Helical minibinder swaps against a CopG domain protein

The site posed a problem of mixed chemistry: along an extended helical surface, greasy and aromatic side chains lay among acids and bases, so covering the former meant living beside the latter. The target was a ribbon-helix-helix CopG domain-containing protein from Bacillaceae, and the binder was a 93-residue design with two helices.

Target sequence: MDILLRNVDPVAVKKIDELAKEKGISRQEFLRGQIEMMAFFREQTTRELDLENLIDKNIQMMGKCVHFMEWNAKSLEKLHESIENVVGEIEEL

Starting binder: HDEDEDEDEDEESELERLRRRNERIFRRAMRAIVRVIYGRILRRLDRLLERAEAAAEEGNPRAGRIARKVLAITAEARELMQENLDYFADPDD

Folding the sequences together gives this model.
Amino acid sequence: MDILLRNVDPVAVKKIDELAKEKGISRQEFLRGQIEMMAFFREQTTRELDLENLIDKNIQMMGKCVHFMEWNAKSLEKLHESIENVVGEIEEL
Amino acid sequence: HDEDEDEDEDEESELERLRRRNERIFRRAMRAIVRVIYGRILRRLDRLLERAEAAAEEGNPRAGRIARKVLAITAEARELMQENLDYFADPDD
């Protein structure tokens, strides 16, 4: 898609031309890169940071659940032993 | 202005809604598993209590002590069940 810029300050255009020359690209190529960076950089970076935060929170939740499951497994094992002991007593009746 | 706030809120709110939805689904699934596991355990303890009570009615002097042990184990199982359900309760409460 083509974009037309009008009434740009000539001093600003000269500085842009200097920056483009330093990179060995045309004015148009330089400006296109800047426009694309402005349009997509914040969105991409924000999304990446949000996804990293989501992943970190899920990992933290999984770690807490694993610890609780380990504690719960020990509690269930003790409960199972108590039940099996009572079953033996009942069978002796 | 409100549209700008709504647009920003909608973007952040979408990721947060997905995170909250995933957590609710996980917690609900874990509560269902807890109910299945402890439901089976409690049902077994009920049957053991019936056997011990029947033996006590027949005059076996040890059956009363055994029935009290089953009741104590049942109370422990109910406490463990409630602790698990509380741990996986919805975080919005």

All structures were computed, and each change in binding reflects a model's assessment of the interface, not a measurement. Each trial swapped binder residues in the parent, the best design up to then.

Trial 1 put Glu9Asp and Leu18Ile into the first helix: a probable wash for predicted binding. Neither position held a steady contact with the target before or after, and both kept their chemical character. The starting design remained the parent.

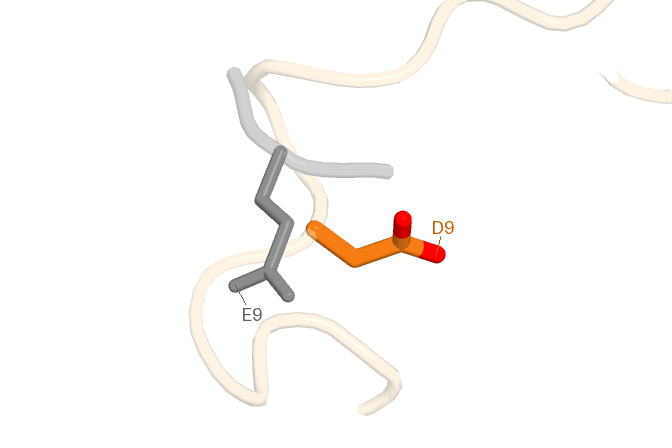
Glu9Asp, with the old side chain gray and the new one orange; target residues, blue in close-ups, are too distant to appear here. Only one of the repeated predictions is pictured each time, with dashes for its possible hydrogen bonds; the text counts only contacts that most of the models share.

In trial 2, the prediction was that Arg44Lys and Glu83Asp left binding about unchanged. Lysine kept the positive charge and, like arginine, lay against target Ile83 and formed a salt bridge with target Glu84. Binder position 83, in the second helix, only skimmed the target with either acid. Neither swap was kept.

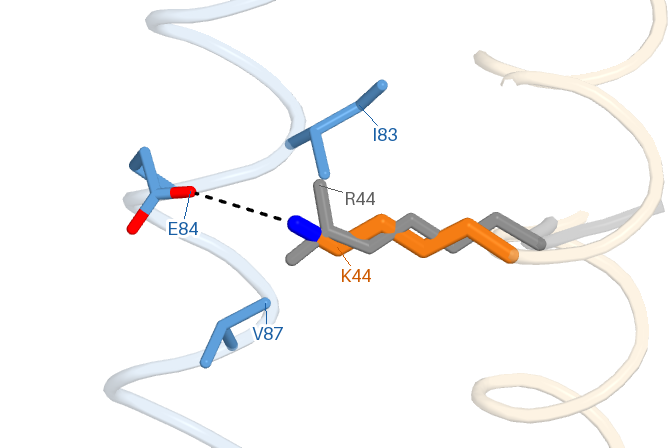
Arg44Lys with target Ile83, Glu84 and Val87.

With Leu15Phe and Leu18Ile in trial 3, the binder was predicted to grip the target better. Leu15 had only grazed target Asp50, whereas the larger phenylalanine lay across target Arg47, Asp50 and Leu51, and Ile18 now reached target Leu54. Since Leu18Ile had done little in trial 1, the ring was the likelier cause, though the two may have cooperated. This design became the parent.

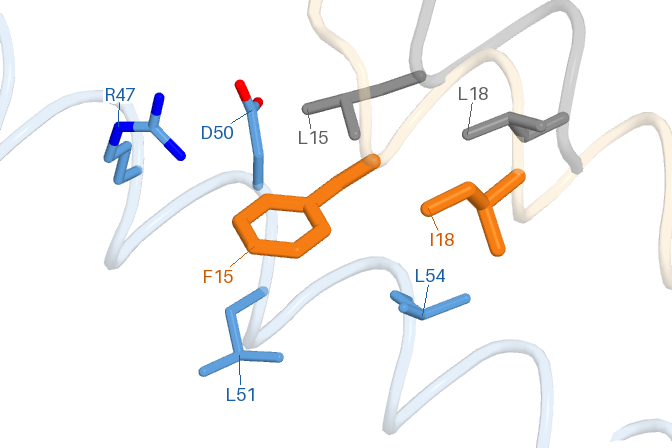
Leu15Phe and Leu18Ile with target Arg47, Asp50, Leu51 and Leu54.

Trial 4 changed the binder by Arg44Lys and Leu80Ala, and what followed for modelled binding was impairment. Leu80, in the second helix, had covered target Ser75 and Leu79, which alanine seemed too short to reach. Lys44 still touched target Ile83 but this time lost the salt bridge, so either swap could have contributed. Both were dropped.

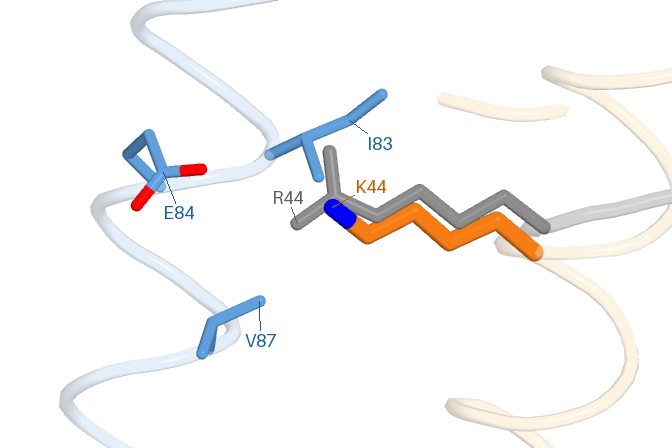
Arg44Lys beside target Ile83, Glu84 and Val87.

Predicted binding with Glu23Met and Glu83Lys held in trial 5. Methionine settled against target Met61, which glutamate had only brushed, but the binder's Phe26 lost its contact there, perhaps cancelling any gain. Binder position 83 leaned on target Trp71 with either charge. The parent stayed.

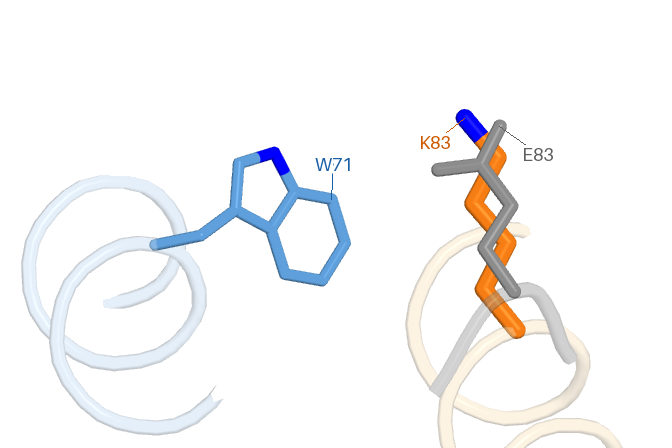
Glu83Lys with target Trp71.

With Phe26Ile, Ile66Leu and Tyr87Arg, the trial 6 binder ranked below the parent in predicted binding. Phe26 had spanned target Met61, Lys64 and Cys65, while isoleucine reached only Met61. Tyr87 had rested on target Lys64 and His67, and arginine left both. Leu66 kept the old contacts, so the lost rings were the likelier culprits. None was retained.

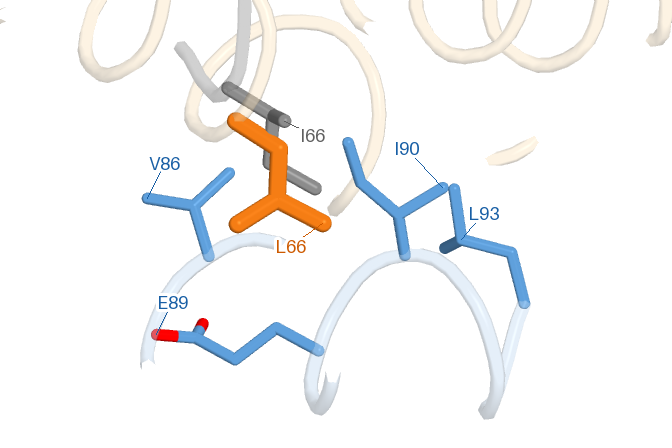
Ile66Leu with target Val86, Glu89, Ile90 and Leu93.

Trial 7 brought Tyr38Leu and Ala63Ile: a probable large impairment in the model. Tyr38, midway along the first helix, had hydrogen-bonded to target Asn72 and lain against target Leu76. Leucine, shorter and lacking a hydroxyl, made only glancing contact with the target, a plausible source of the loss. Ile63 gained contact with target Leu93, but its own effect could not be separated. Both were discarded.

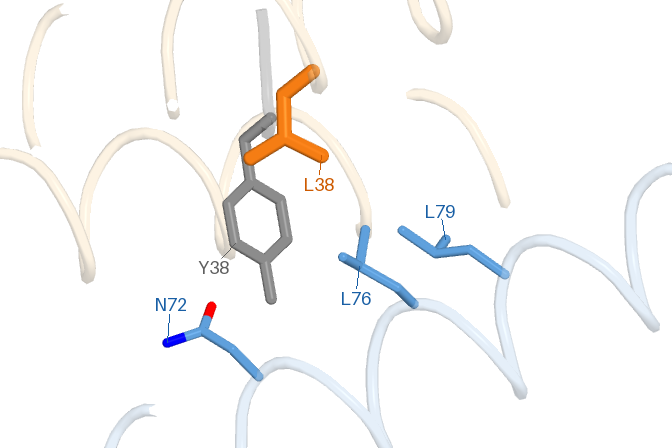
Tyr38Leu with target Asn72, Leu76 and Leu79.

In trial 8, the prediction was that Arg51Lys and Glu76Asn weakened binding. Position 51 touched target Ile90 with either base, while the shorter Asn76 nearly lost the contact glutamate had made with target Leu79. The carbon stem of a charged residue can cover a greasy neighbor, so length may have mattered. The parent was unchanged.

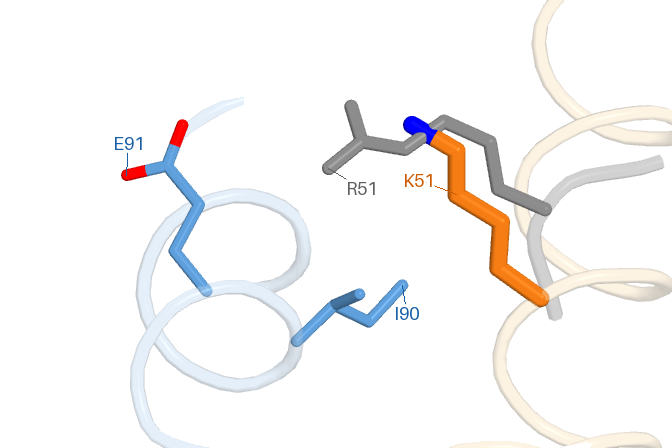
Arg51Lys with target Ile90 and Glu91.

With Arg19Lys and Ile66Glu in trial 9, the binder was expected to grip the target far worse. Lys19 kept arginine's contacts with target Leu54 and Lys57 and added Asn53. Ile66 had nestled among target Glu89, Ile90 and Leu93, but glutamate gave up both nonpolar partners and set its charge beside Glu89. Lost burial plus repulsion was the likely explanation, and neither swap survived.

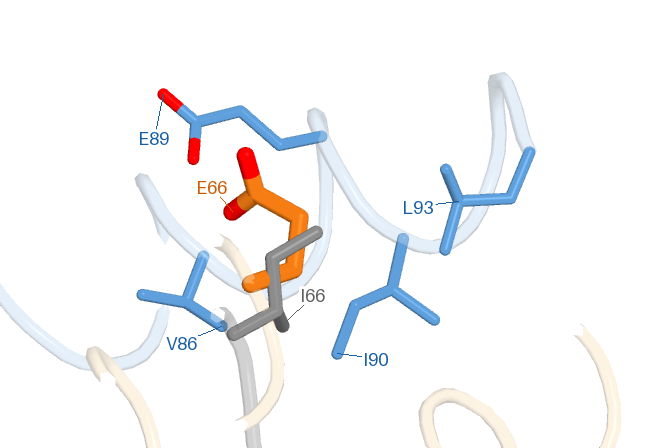
Ile66Glu with target Val86, Glu89, Ile90 and Leu93.

Trial 10 changed the binder by Phe15Leu and Leu48Ile, and the predicted consequence was weaker binding. Of the ring's target partners, Leu15 kept only Leu51. Leu48 had bridged target Val87 and Ile90, whereas isoleucine, which branches nearer the backbone, reached only Val87. Coverage thinned at both ends of the interface, and the parent stood.

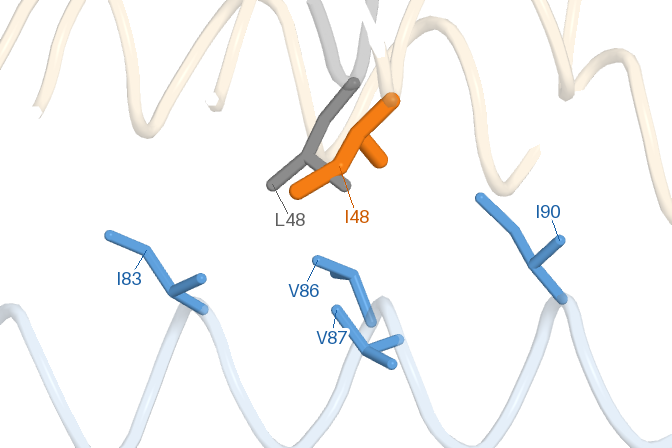
Leu48Ile with target Ile83, Val86, Val87 and Ile90.

Modelled binding with Glu23Ile, Ile73Ala and Leu80Glu worsened sharply in trial 11. The model could not place this binder with confidence, so its new contacts were unknown. In the parent, Ile73 had covered target Ser82 and Val86, and Leu80 target Ser75 and Leu79. Shrinking one and charging the other plausibly spoiled the second helix's greasy face. All three swaps were dropped.

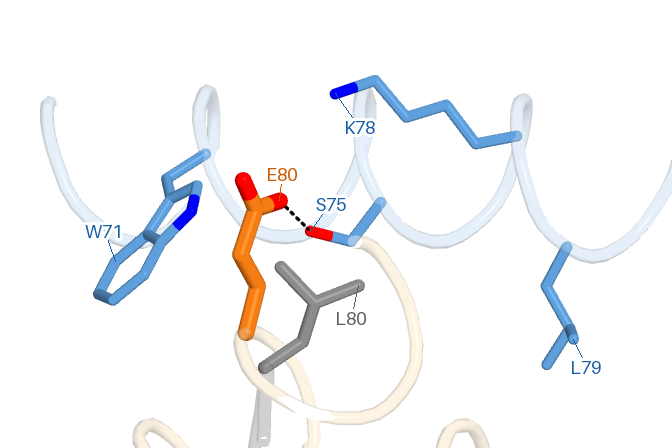
Leu80Glu with target Trp71, Ser75, Lys78 and Leu79.

With Phe15Gly and Arg44Ala, the trial 12 binder fell below the parent in predicted binding. Glycine, which also tends to loosen helices, forfeited the contacts with target Arg47, Asp50 and Leu51. Alanine reached neither target Ile83 nor Glu84. Either truncation could explain the loss, and neither was kept.

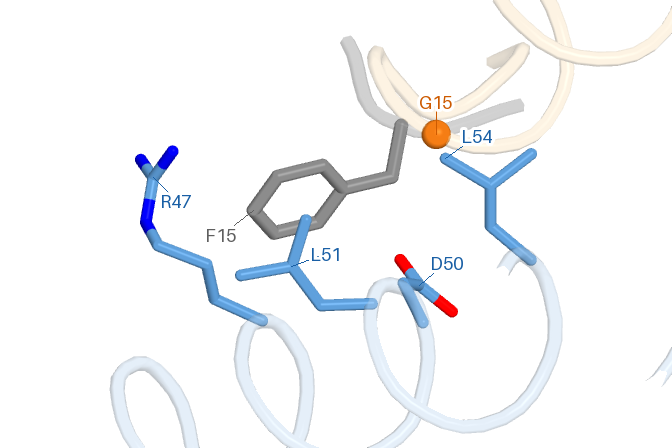
Phe15Gly with target Arg47, Asp50, Leu51 and Leu54.

Trial 13 introduced Ile33Leu and Asn84Phe: a probable improvement in computed binding. Phe84 gave up asparagine's hydrogen bond to target Asn72 but still touched it, and offered a broader surface to target Phe68 and Trp71, which may have suited those rings. Leu33 drew back from target Phe68, while salt bridges appeared from binder Glu14 to target Arg47 and from binder Arg65 to target Glu89. Neither swap could be credited alone, and both entered the new parent.

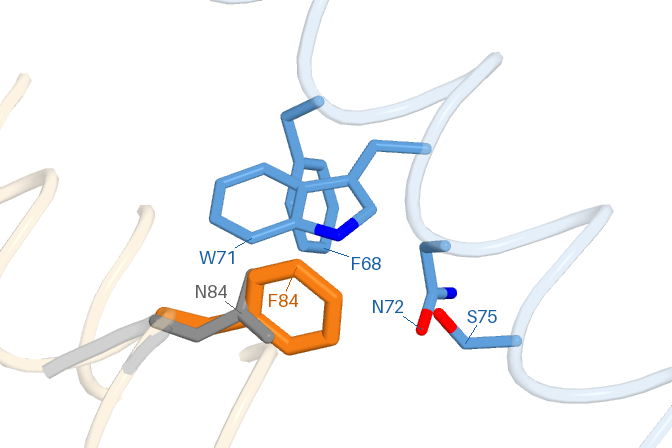
Asn84Phe with target Phe68, Trp71, Asn72 and Ser75.

In trial 14, the prediction was that Arg44Asn and Phe88Lys greatly weakened binding. Neutral asparagine lost the salt bridge to target Glu84. Phe88 had lain against target Lys64 and Phe68, whereas lysine found no steady partner, perhaps being ill suited to a greasy patch beside another positive charge. Both were discarded.

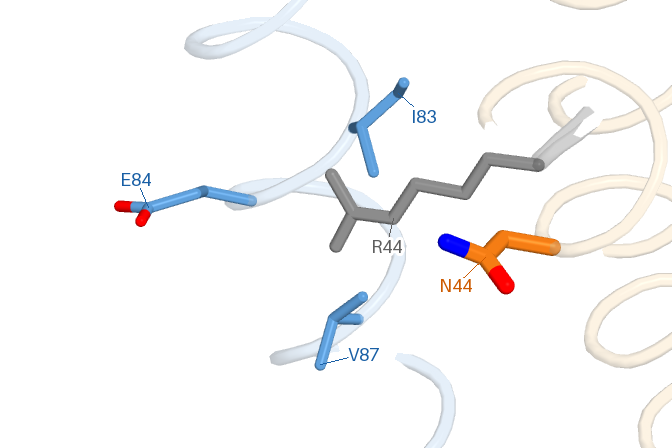
Arg44Asn with target Ile83, Glu84 and Val87.

With Leu80Ile and Phe84Gln in trial 15, the binder was predicted to grip the target about the same. Isoleucine covered target Ser75 and Leu79 as leucine had. Glutamine still reached target Phe68 and Trp71, suggesting that position 84 did not need a ring. The parent stayed.

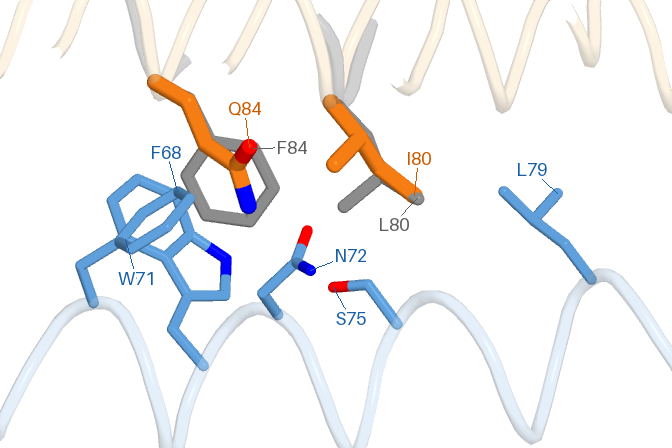
Phe84Gln and Leu80Ile with target Phe68, Trp71, Asn72, Ser75 and Leu79.

Trial 16 changed the binder by Ala63Gly, Glu76Leu and Phe84Gln, with no net effect on modelled binding. Position 63 remained at the fringe of target Leu93, and Leu76 kept target Leu79 while adding Lys78. Gln84 hydrogen-bonded to target Asn72 while binder Tyr38 lost that bond, possibly an even trade. None was carried forward.

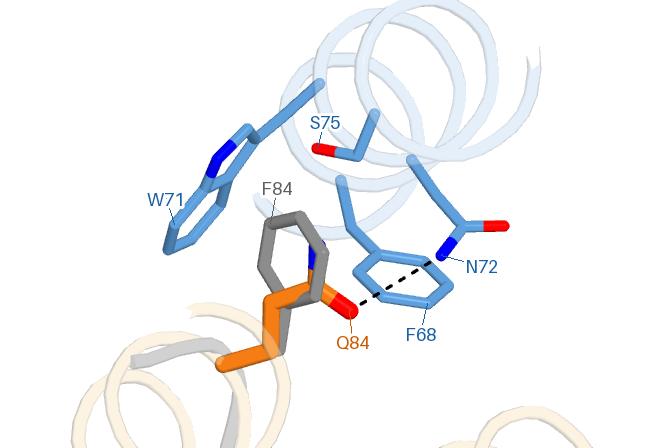
Phe84Gln with target Phe68, Trp71, Asn72 and Ser75.

Predicted binding with Phe15Leu and Phe26Leu held in trial 17. Leu26 kept target Met61 and Cys65, losing only Lys64, but Leu15 merely skimmed the target. Given trials 3 and 10, the contacts did not explain this tolerance, and the value of Phe15 may have depended on the rest of the design. The parent stood.

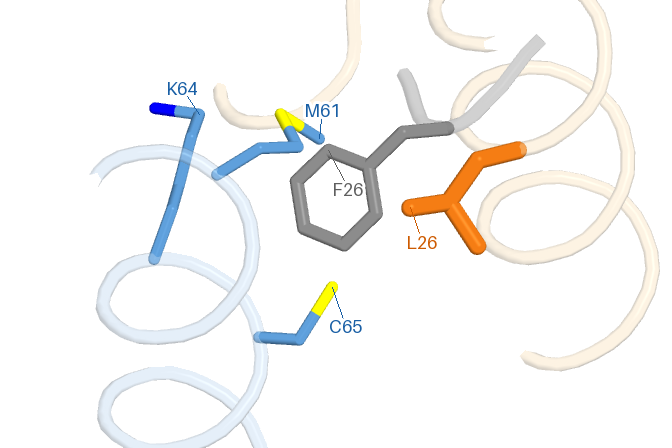
Phe26Leu with target Met61, Lys64 and Cys65.

With Arg27Tyr, Ala63Gly and Phe84Gln, the trial 18 binder ranked above the parent in predicted binding. Arg27, in the first helix, had held a like charge near target Lys64, whereas neutral tyrosine lay against both Lys64 and Met61. Gly63 stayed peripheral, and Gln84 kept target Phe68 and Trp71. Those two swaps had brought no gain alongside Glu76Leu in trial 16, which pointed to the tyrosine without proving it. All three entered the parent.

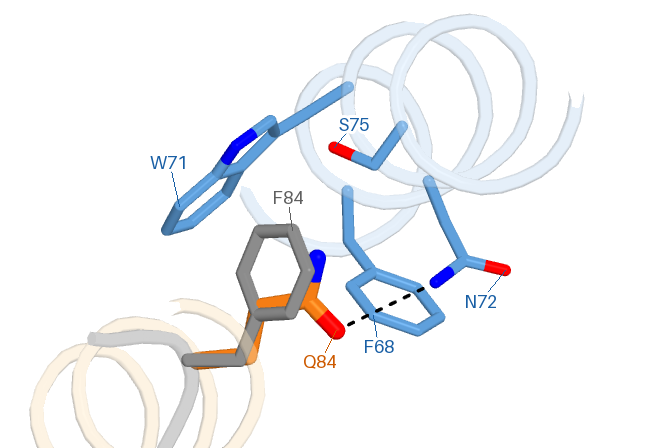
Phe84Gln beside target Phe68, Trp71, Asn72 and Ser75.

Trial 19 made Phe15Tyr and Ile41Val: a probable wash in the model. Tyrosine kept the ring's contacts and added a hydrogen bond to target Arg47, perhaps worth little in competition with water. Position 41 only grazed target Leu76, Leu79 and Ile83 at either size. Neither swap was kept.

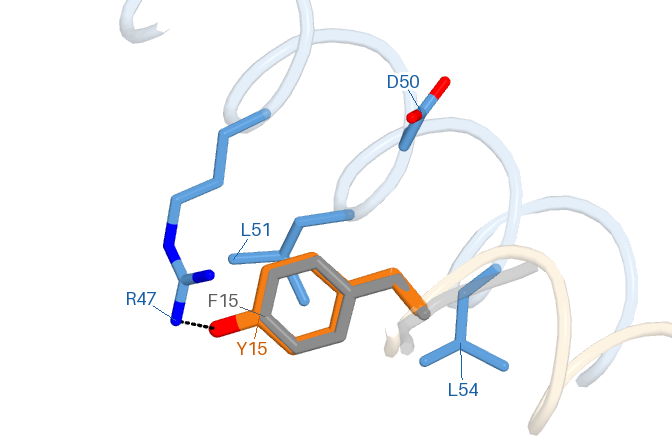
Phe15Tyr with target Arg47, Asp50, Leu51 and Leu54.

The best design overall came from trial 18, with a confidently modelled interface and predicted binding far better than the start. It carried Leu15Phe, Leu18Ile, Arg27Tyr, Ile33Leu, Ala63Gly and Asn84Gln.

Final binder: HDEDEDEDEDEESEFERIRRRNERIFYRAMRALVRVIYGRILRRLDRLLERAEAAAEEGNPRGGRIARKVLAITAEARELMQEQLDYFADPDD

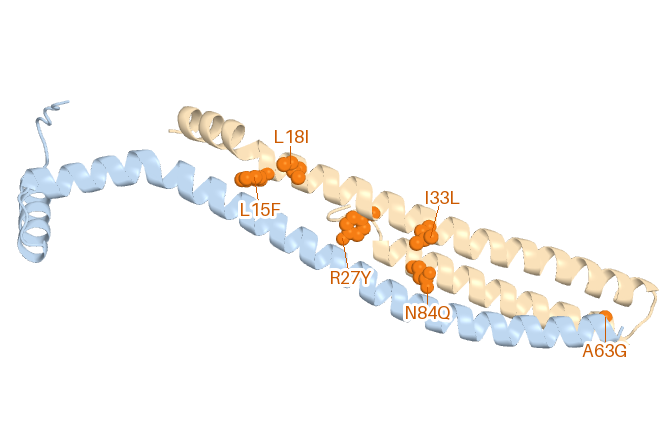
The final complex, with the target pale blue, the binder pale orange and side chains that differ from the start as orange spheres.

The predictions favored broad coverage of the target's helical surface, though grouped swaps left individual roles inferred. On the binder's first helix, that meant a ring at 15 over target Arg47 to Leu54, phenylalanine or leucine at 26 and tyrosine at 27 around target Met61, tyrosine at 38 by target Asn72, a long basic residue at 44 near target Ile83 and Glu84, and leucine at 48 across target Val87 and Ile90. On the second helix, they favored bulky aliphatic residues at 66, 73 and 80, facing target Ile90, Val86 and Leu79 respectively, glutamine or phenylalanine at 84 against target Phe68 and Trp71, and rings at 87 and 88 near target Lys64. They argued against truncating these side chains, putting charges into the greasy contacts, or setting like charges beside target Lys64 and Glu89.